Client: My target is an XRE-family HTH transcriptional regulator from Leifsonia: MQPGDTSVLAHLGENLRRLRRDRSLSQEALAQASGISRRTIINLEAGETNVSLVALDRLAGALGATFTDLVVAHVASEEHLDPAELDVAVWRGTATTSIGRLVGAVAARSEAQVLSWQLAPGERYDADPDPAGWHEIAVVLSGAVRLRLDAGGDLLLRHGDHAVFSSAQPYTYEPEGEEGARFLRIVVS

The starting minibinder is: GEQLVRDAEIILNKFGDPEKVREIAESARQFFAQGVSEEVVEIFLILAIIYREGRRALYEIFLQYNLDNSPDFARFYEENLDIFDRFMPRR

Backbone model:
């Protein structure tokens, strides 16, 4: 968001156009599917934000998306916040050490596979890219593993560390040191 | 005004618990009666929708965004922490 722009629906038009084009829909086809007039869709994509919440919900549904996807998905990107790099206390118990933290999130459309992996010292796993939109969560259970990402990242993950990353790129796991590594891979599609 | 609340009710009811939806809607009407702006009540209702969709990461990000960028909403939030805890608990 630009300085001085406090509209809650900033960038709605850009999100709407992107989602529509991703589904190869014309503005007329979206109008027919949503029951929202073509003129309204044209005006929204041109930057108008005078629109009812129900109209937004119908547009999202016609696009196979949620209200949240349409209205707020860009906020994380514009604020330079990555859902994969969160660290937010979301619950606290009575003791100061009783705490729940949201440390990452990814959207899932079909499934999450939980894989238990172990690599011996000197072993290396080179992963081919998954399809676009797939993500992986790595959680190290013992030892240490180095995760290298083609899109920029060389992460040393030790016991208790995690990473959330796009698996739609080449990446590698390589144990660090003489112990090897045990870790979970959670592959989200 | 009242159309905003009715729209939000329609969307919120998609997630069940119609008594909770009525309570959220009543709170929004009370906020309007207290002179809270359309913009601030809209943020409250959108946050409720995001929360009820279960999109917890986007809820937290959107909440923080509005606290940082809307002084009116930030004041509203501080004055109504009990309402947020009631409808959008941070458990």
């Amino acid at each position: 968001m630009q300085p001085g722009d406090t509209s809650v629906l900033a960038h709605l038009g850009e999100n709407l156009r992107r989602l529509r084009r991703d589904r190869s829909l014309s503005q007329e086809a979206l109008a027919q599917a949503s029951g929202i007039s073509r003129r309204t869709i044209i005006n929204l994509e041109a930057g108008e934000t005078n629109v009812s919440l129900v109209a937004l919900d119908r547009l999202a549904g016609a696009l196979g998306a949620t209200f949240t996807d349409l209205v707020v998905a860009h906020v994380a990107s514009e604020e330079h916040l990555d859902p994969a790099e969160l660290d937010v206390a979301v619950w606290r118990g009575t003791a100061t050490t009783s705490i729940g933290r949201l440390v990452g999130a990814v959207a899932a459309r079909s499934e999450a596979q939980v894989l238990s992996w172990q690599l011996a010292p000197g072993e290396r796993y080179d992963a081919d890219p998954d399809p676009a939109g797939w993500h992986e969560i790595a959680v190290v259970l013992s030892g240490a593993v180095r995760l290298r990402l083609d899109a920029g990242g060389d992460l040393l993950l030790r016991h208790g560390d995690h990473a959330v990353f796009s698996s739609a790129q080449p990446y590698t796991y390589e144990p660090e040191g003489e112990e090897g590594a045990r870790f979970l891979r959670i592959v989200v599609s | 005004g009242e159309q905003l609340v009715r729209d939000a009710e329609i969307i919120l009811n998609k997630f069940g618990d119609p008594e909770k939806v009525r309570e959220i809607a009543e709170s929004a009407r009370q906020f309007f009666a207290q002179g809270v702006s359309e913009e601030v009540v809209e943020i409250f209702l959108i946050l409720a929708i995001i929360y009820r969709e279960g999109r917890r990461a986007l809820y937290e990000i959107f909440l923080q965004y509005n606290l940082d960028n809307s002084p009116d909403f930030a004041r509203f939030y501080e004055e109504n922490l009990d309402i947020f805890d009631r409808f959008m608990p941070r458990r």

How does it sit?

Consultant: Nothing here has been made or assayed; structures and binding effects alike are predictions. Binder helix 1 lies against target L53 and V54, its K14 forming a salt bridge with target D57. Helix 3 covers target V8, F67 and T68, helix 4 reaches target V72, and the tail meets target V90 and W91.

Client: What does L4I do?

Consultant: Predicted affinity is about the same, so the parent stays. The helix 1 leucine rests on target L53, whereas isoleucine only grazes it, suggesting that this contact contributes little.

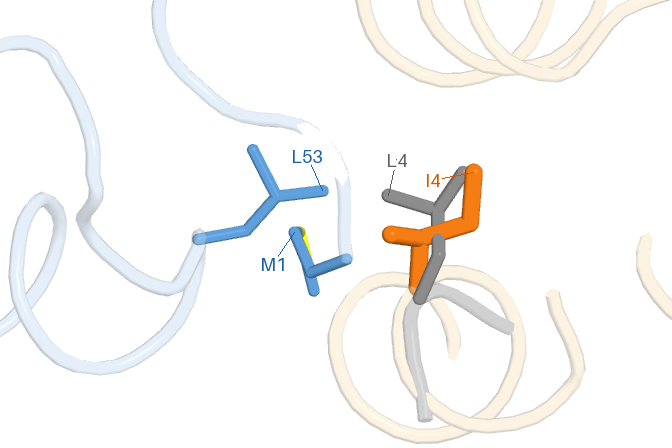
L4I near target M1 and L53, with the old side chain gray, the new one orange and target residues blue. Throughout, dashed lines are the polar contacts of just the one model drawn; some don't hold up in repeat predictions, and the text doesn't count them.

Client: And E42D/F62L/R90A/R91S?

Consultant: This mutant is predicted to weaken binding greatly. Binder position 42 loses target V8, position 62 loses target V72, and the tail hardly reaches target V90 and W91. All four side chains shrink, so lost packing is a plausible cause.

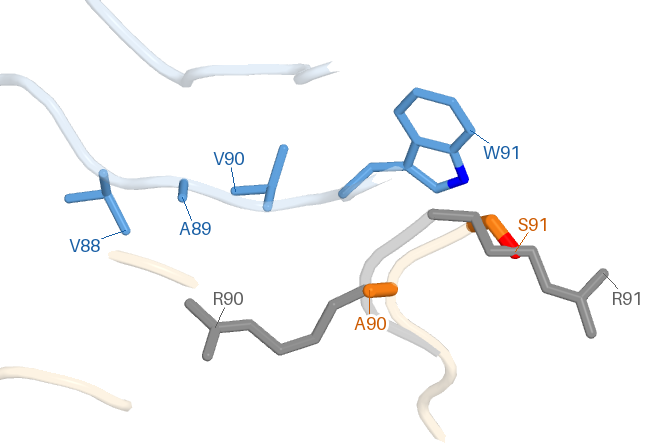
R90A and R91S beside target V90 and W91.

Client: What about D7S/E53K/R56K/E60Q?

Consultant: Predicted affinity is far lower, and the binder cannot be placed reliably. In the parent, D7 hydrogen-bonds to target L53's backbone, and E53 to target T66 and T68. Lysine cannot accept hydrogen bonds as glutamate does, which may contribute.

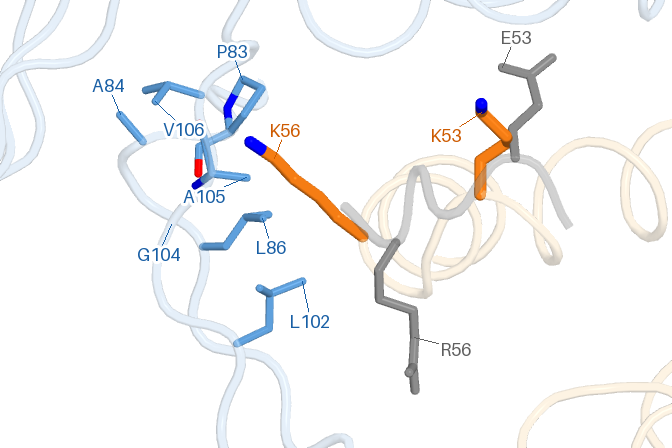
E53K and R56K laid onto the parent's pose, with target L86, L102 and A105.

Client: What happens with F62L alone?

Consultant: The modelled interaction gets weaker. Leucine in helix 4 still touches target V8 and V72, but binder I50 loses target V72, and binder E53 its bond to target T68's backbone. The larger ring may support the surrounding interface.

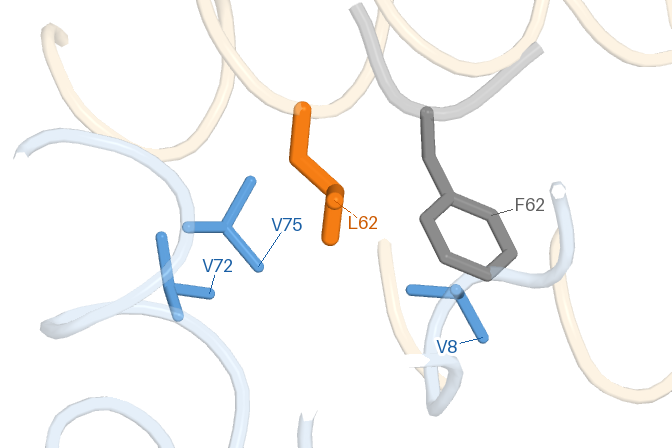
F62L with target V8, V72 and V75.

Client: And I43R?

Consultant: It is predicted to strengthen binding, and becomes the parent. Arginine in helix 3 keeps isoleucine's packing against target V8 and adds a hydrogen bond to target T6's backbone, while binder Y65 gains one to target S7's. A greasy stem with a polar tip seems to suit this target loop.

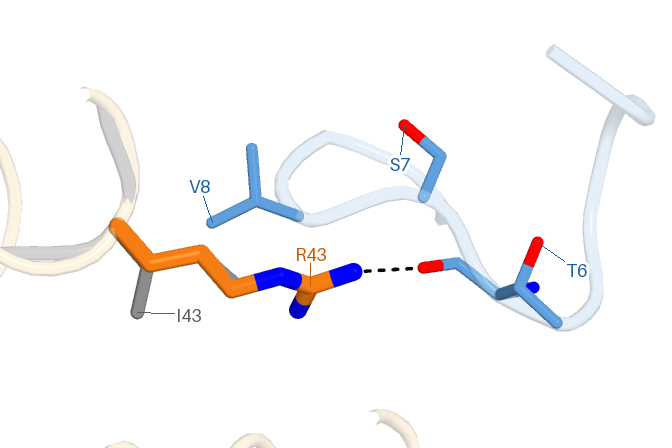
I43R near target T6, S7 and V8, with the old binder laid onto the new pose.

Client: How does A8Q/R56F/N66D/R90W fare?

Consultant: It is far inferior by the score, with no dependable bound arrangement. The parent's R56 lies against target W134, and its R90 hydrogen-bonds to the backbone of target A89 and V90. Bulky rings may disturb these contacts, but no mutation can be singled out.

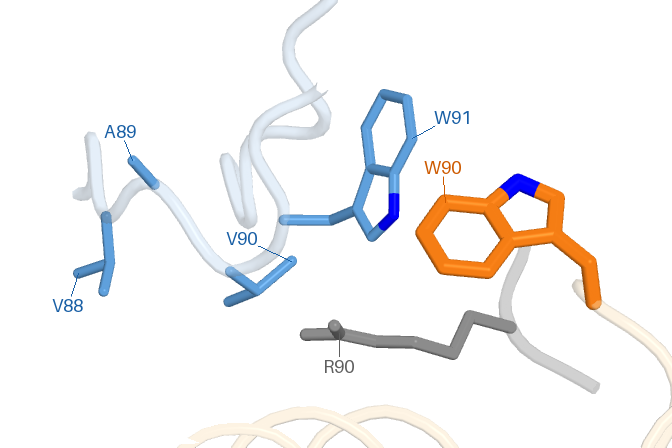
R90W beside target A89, V90 and W91.

Client: What of L4F/I46F/R56T/E60D?

Consultant: Expect reduced affinity. Binder F46 adds target L9 and L56 to its hydrophobic neighbors, but binder T56 loses target W134 and binder D60 loses target L102. Either the ring fits poorly or losses elsewhere may outweigh it.

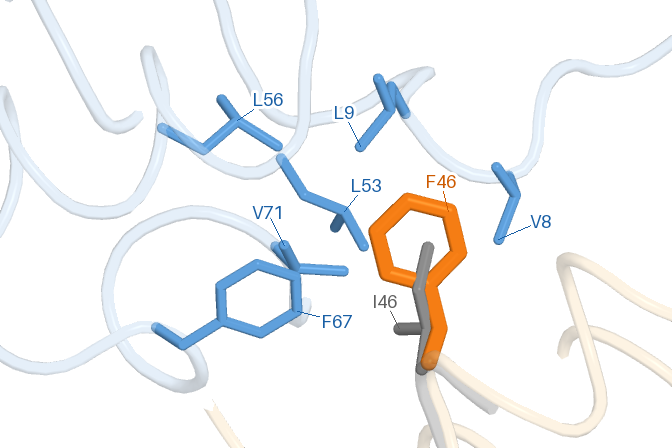
I46F among target V8, L9, L53, L56 and F67.

Client: And I11E/R43N/I46V/N69S?

Consultant: The modelled interaction gets much weaker, and its geometry is uncertain. Binder I11 sits against target L53 and D57, so glutamate there could repel the aspartate. Shortening binder R43 and I46 may also loosen their hold on target V8.

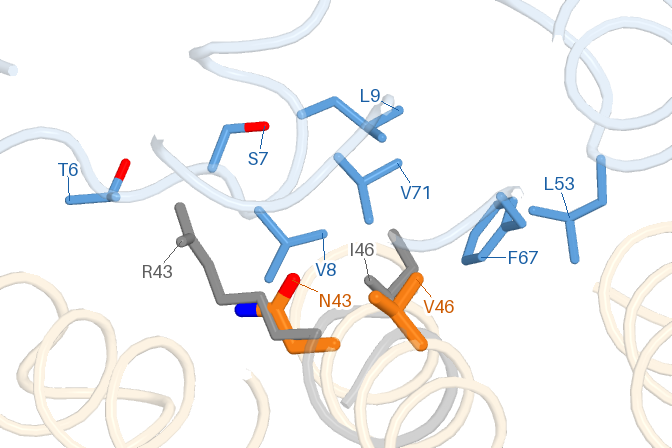
I46V and R43N with target T6, V8, L53 and F67.

Client: What does R90F do?

Consultant: Predicted affinity hardly moves, and the parent keeps R90. Phenylalanine still leans on target V90 but gives up the backbone hydrogen bonds to that strand, so those appear dispensable.

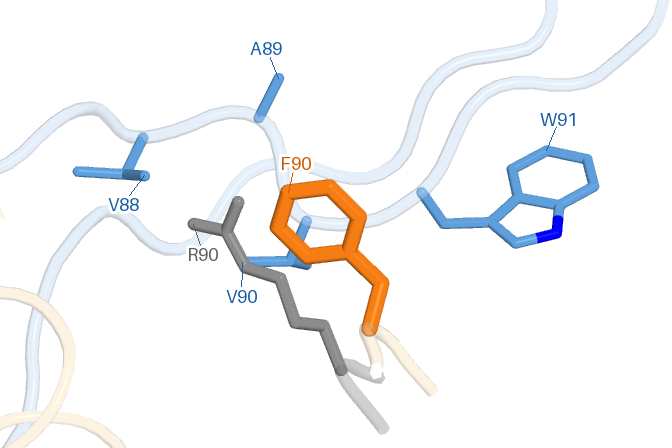
R90F alongside target A89, V90 and W91.

Client: And E60D by itself?

Consultant: It is level with the parent by the score and is not kept. The shorter acid in helix 4 still reaches target V90 and L102, so this mutation alone does not account for the L4F/I46F/R56T/E60D result.

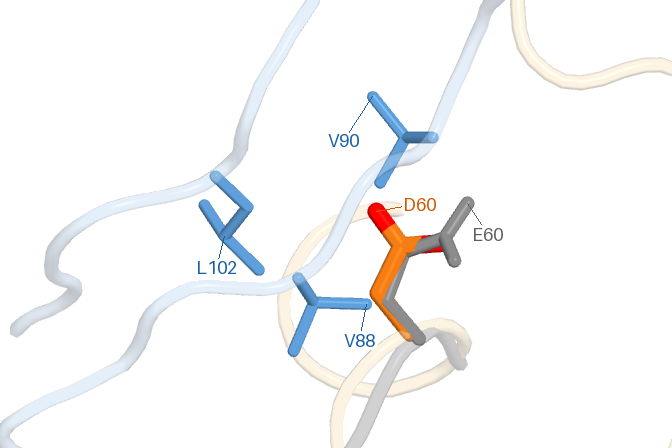
E60D near target V88, V90 and L102.

Client: How about E42Y/Y65N/N66F/R91Y?

Consultant: This is expected to reduce affinity sharply. The binder shifts: its new rings at 42 and 66 meet target L9, while its R43 and I46 leave target V8. Replacing binder R91 also removes a salt bridge to target D130. The new packing apparently cannot compensate.

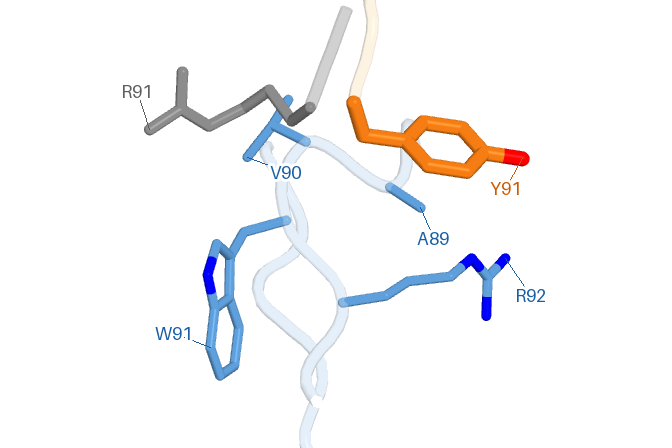
R91Y near target V90 and W91, with the old binder laid onto the new pose.

Client: What about E53Y?

Consultant: Predicted binding is essentially unchanged, so E53 stays. This helix 3 glutamate hydrogen-bonds to target T68 and the backbone of target F67 and T68. Tyrosine instead lies against target T66 and F67, perhaps offsetting those bonds and the lost salt bridge from binder R55 to target D69.

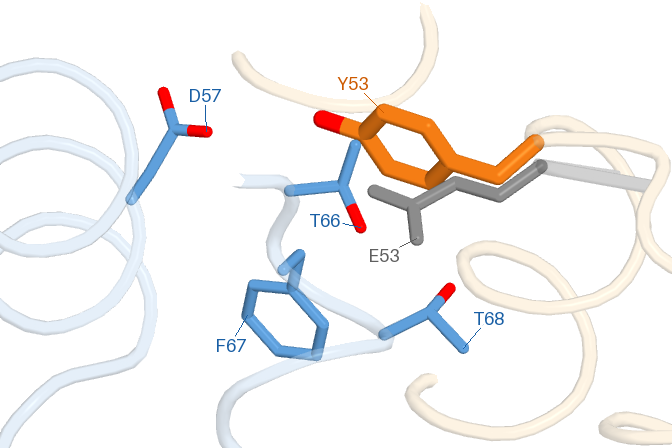
E53Y beside target T66, F67 and T68.

Client: And E53F?

Consultant: Predicted affinity is much lower. Phenylalanine retains only the packing against target F67. It differs from tyrosine by just a hydroxyl, so a polar tip probably matters here, although tyrosine shows no hydrogen bond to the target.

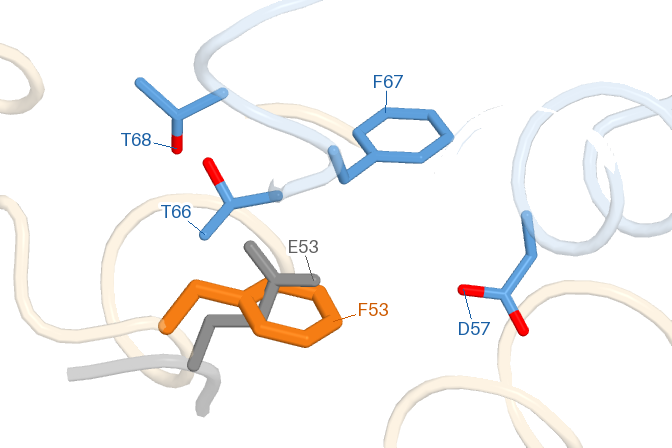
E53F beside target T66, F67 and T68.

Client: What does N66Y do?

Consultant: It is predicted to weaken binding markedly. Tyrosine settles against target V8, which asparagine only brushes, but neighboring binder Y65 loses target H11 and its bond to target S7. The ring may crowd this part of helix 4.

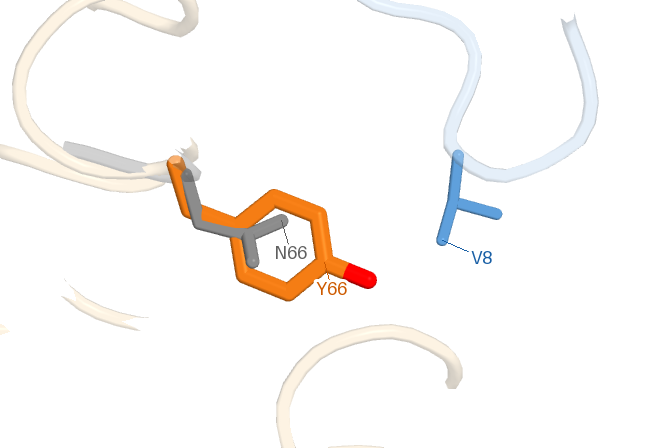
N66Y near target V8, with the old binder laid onto the new pose.

Client: And I11V/P18G/E42M/L58S?

Consultant: The modelled interaction gets stronger, making this mutant the parent. Binder V11 adds target V54 while keeping L53 and D57, and binder M42 spans target V8 and L9, plausibly suiting them better than a charged glutamate. Binder S58 keeps target V72 but loses T68; position 18 makes no lasting contact either way. Credit belongs to the set.

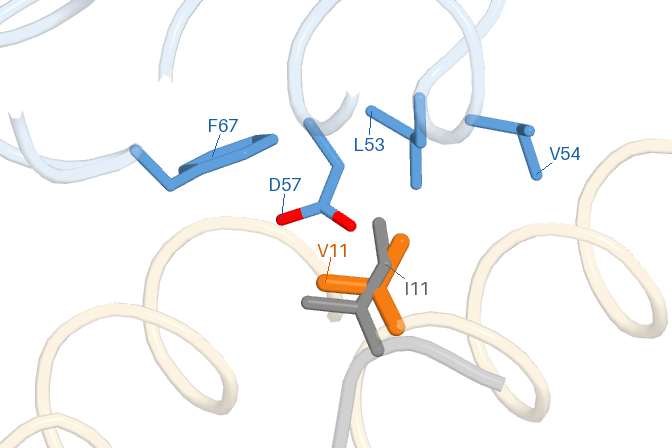
I11V with target L53, V54 and D57.

Client: How does D7N/A8I/E39G/N66Q compare?

Consultant: It is inferior by the score. Binder positions 7 and 8 keep similar contacts, and binder Q66 gains a bond to target S7's backbone. However, binder R43 trades target T6 for D5 and S7, and binder I46 leaves target V8. That rearrangement may be the cost.

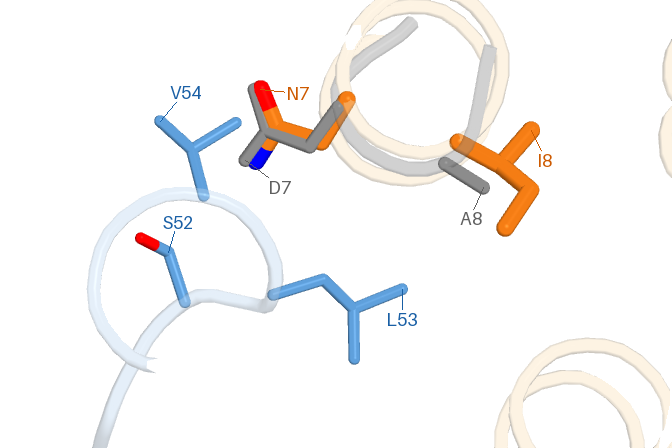
D7N and A8I near target L53 and V54, with the old binder laid onto the new pose.

Client: What about D7V/E53I/R55E/A57I?

Consultant: Predicted affinity is far lower. Binder V7 and I57 add packing, but binder I53 loses the glutamate's hydrogen bonds, and R55E turns the salt bridge with target D69 into a meeting of like charges. Those polar losses probably dominate.

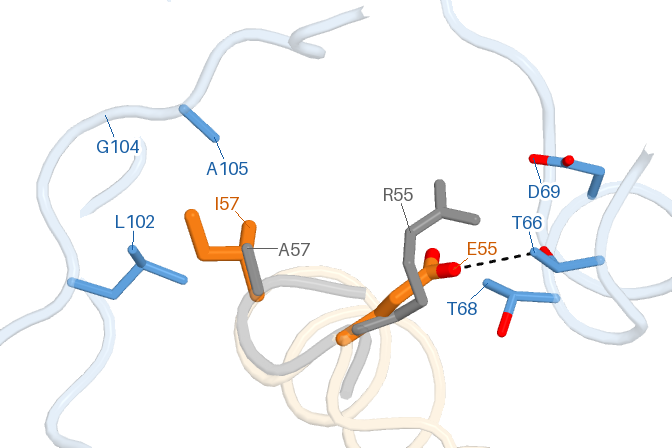
R55E and A57I with target T66, D69, L102 and A105.

Client: And E53M/I61K/F62V/R90V?

Consultant: The modelled interaction weakens greatly. Binder M53 makes no hydrogen bonds and only skims target F67, while binder V62 exchanges target V8 and V72 for T68 and V71. Binder K61 gains packing on target V72, and the tail loses its bond to target A89. Earlier single mutations make positions 53 and 62 likely contributors.

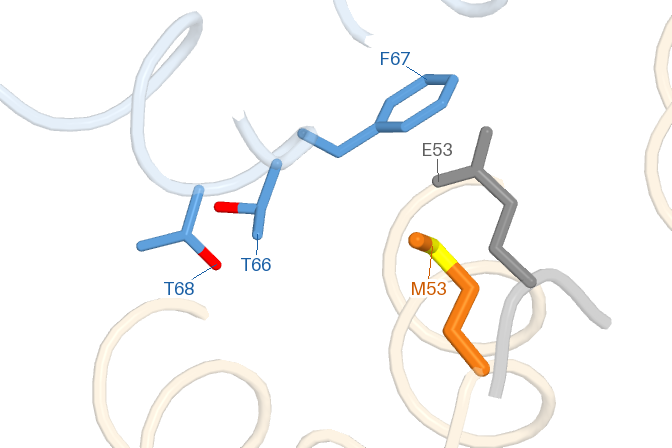
E53M beside target T66, F67 and T68.

Client: Which design is best overall?

Consultant: I11V/P18G/E42M/R43's combination with L58S, written from the start as I11V/P18G/E42M/I43R/L58S, has far higher predicted affinity than the starting design and a confidently modelled interface: GEQLVRDAEIVLNKFGDGEKVREIAESARQFFAQGVSEEVVMRFLILAIIYREGRRASYEIFLQYNLDNSPDFARFYEENLDIFDRFMPRR

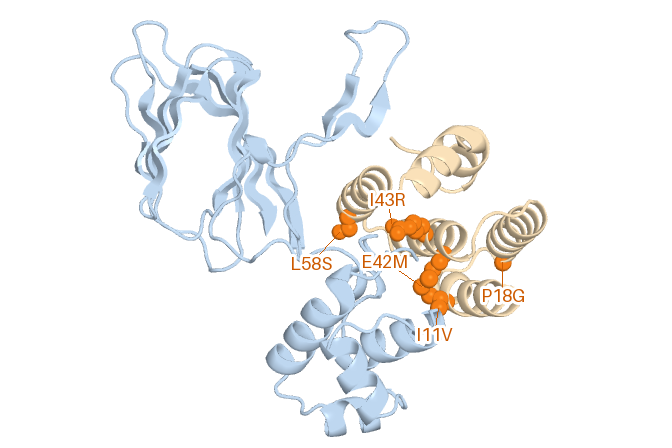
The final complex, with the target pale blue, the binder pale orange and side chains differing from the start as orange spheres.

Client: So what does this target want?

Consultant: The predictions favor hydrophobic packing with polar anchors. Binder I10, V11, M42, I46, I49 and I50 cover target V8, L9, L53, V54, F67 and V71, and binder position 62 prefers phenylalanine to leucine. Binder R43 and Y65 hold the backbone of target T6 and S7, and binder K14 and R55 pair with target D57 and D69. Binder position 53 favors a polar tip, either glutamate or tyrosine, while positions 4, 60 and 90 tolerate the single mutations tried.

They argue against E53F, F62L and N66Y and, less certainly because these come in groups, against acids facing target D57 or D69 and mutations that pull helix 3 off target V8.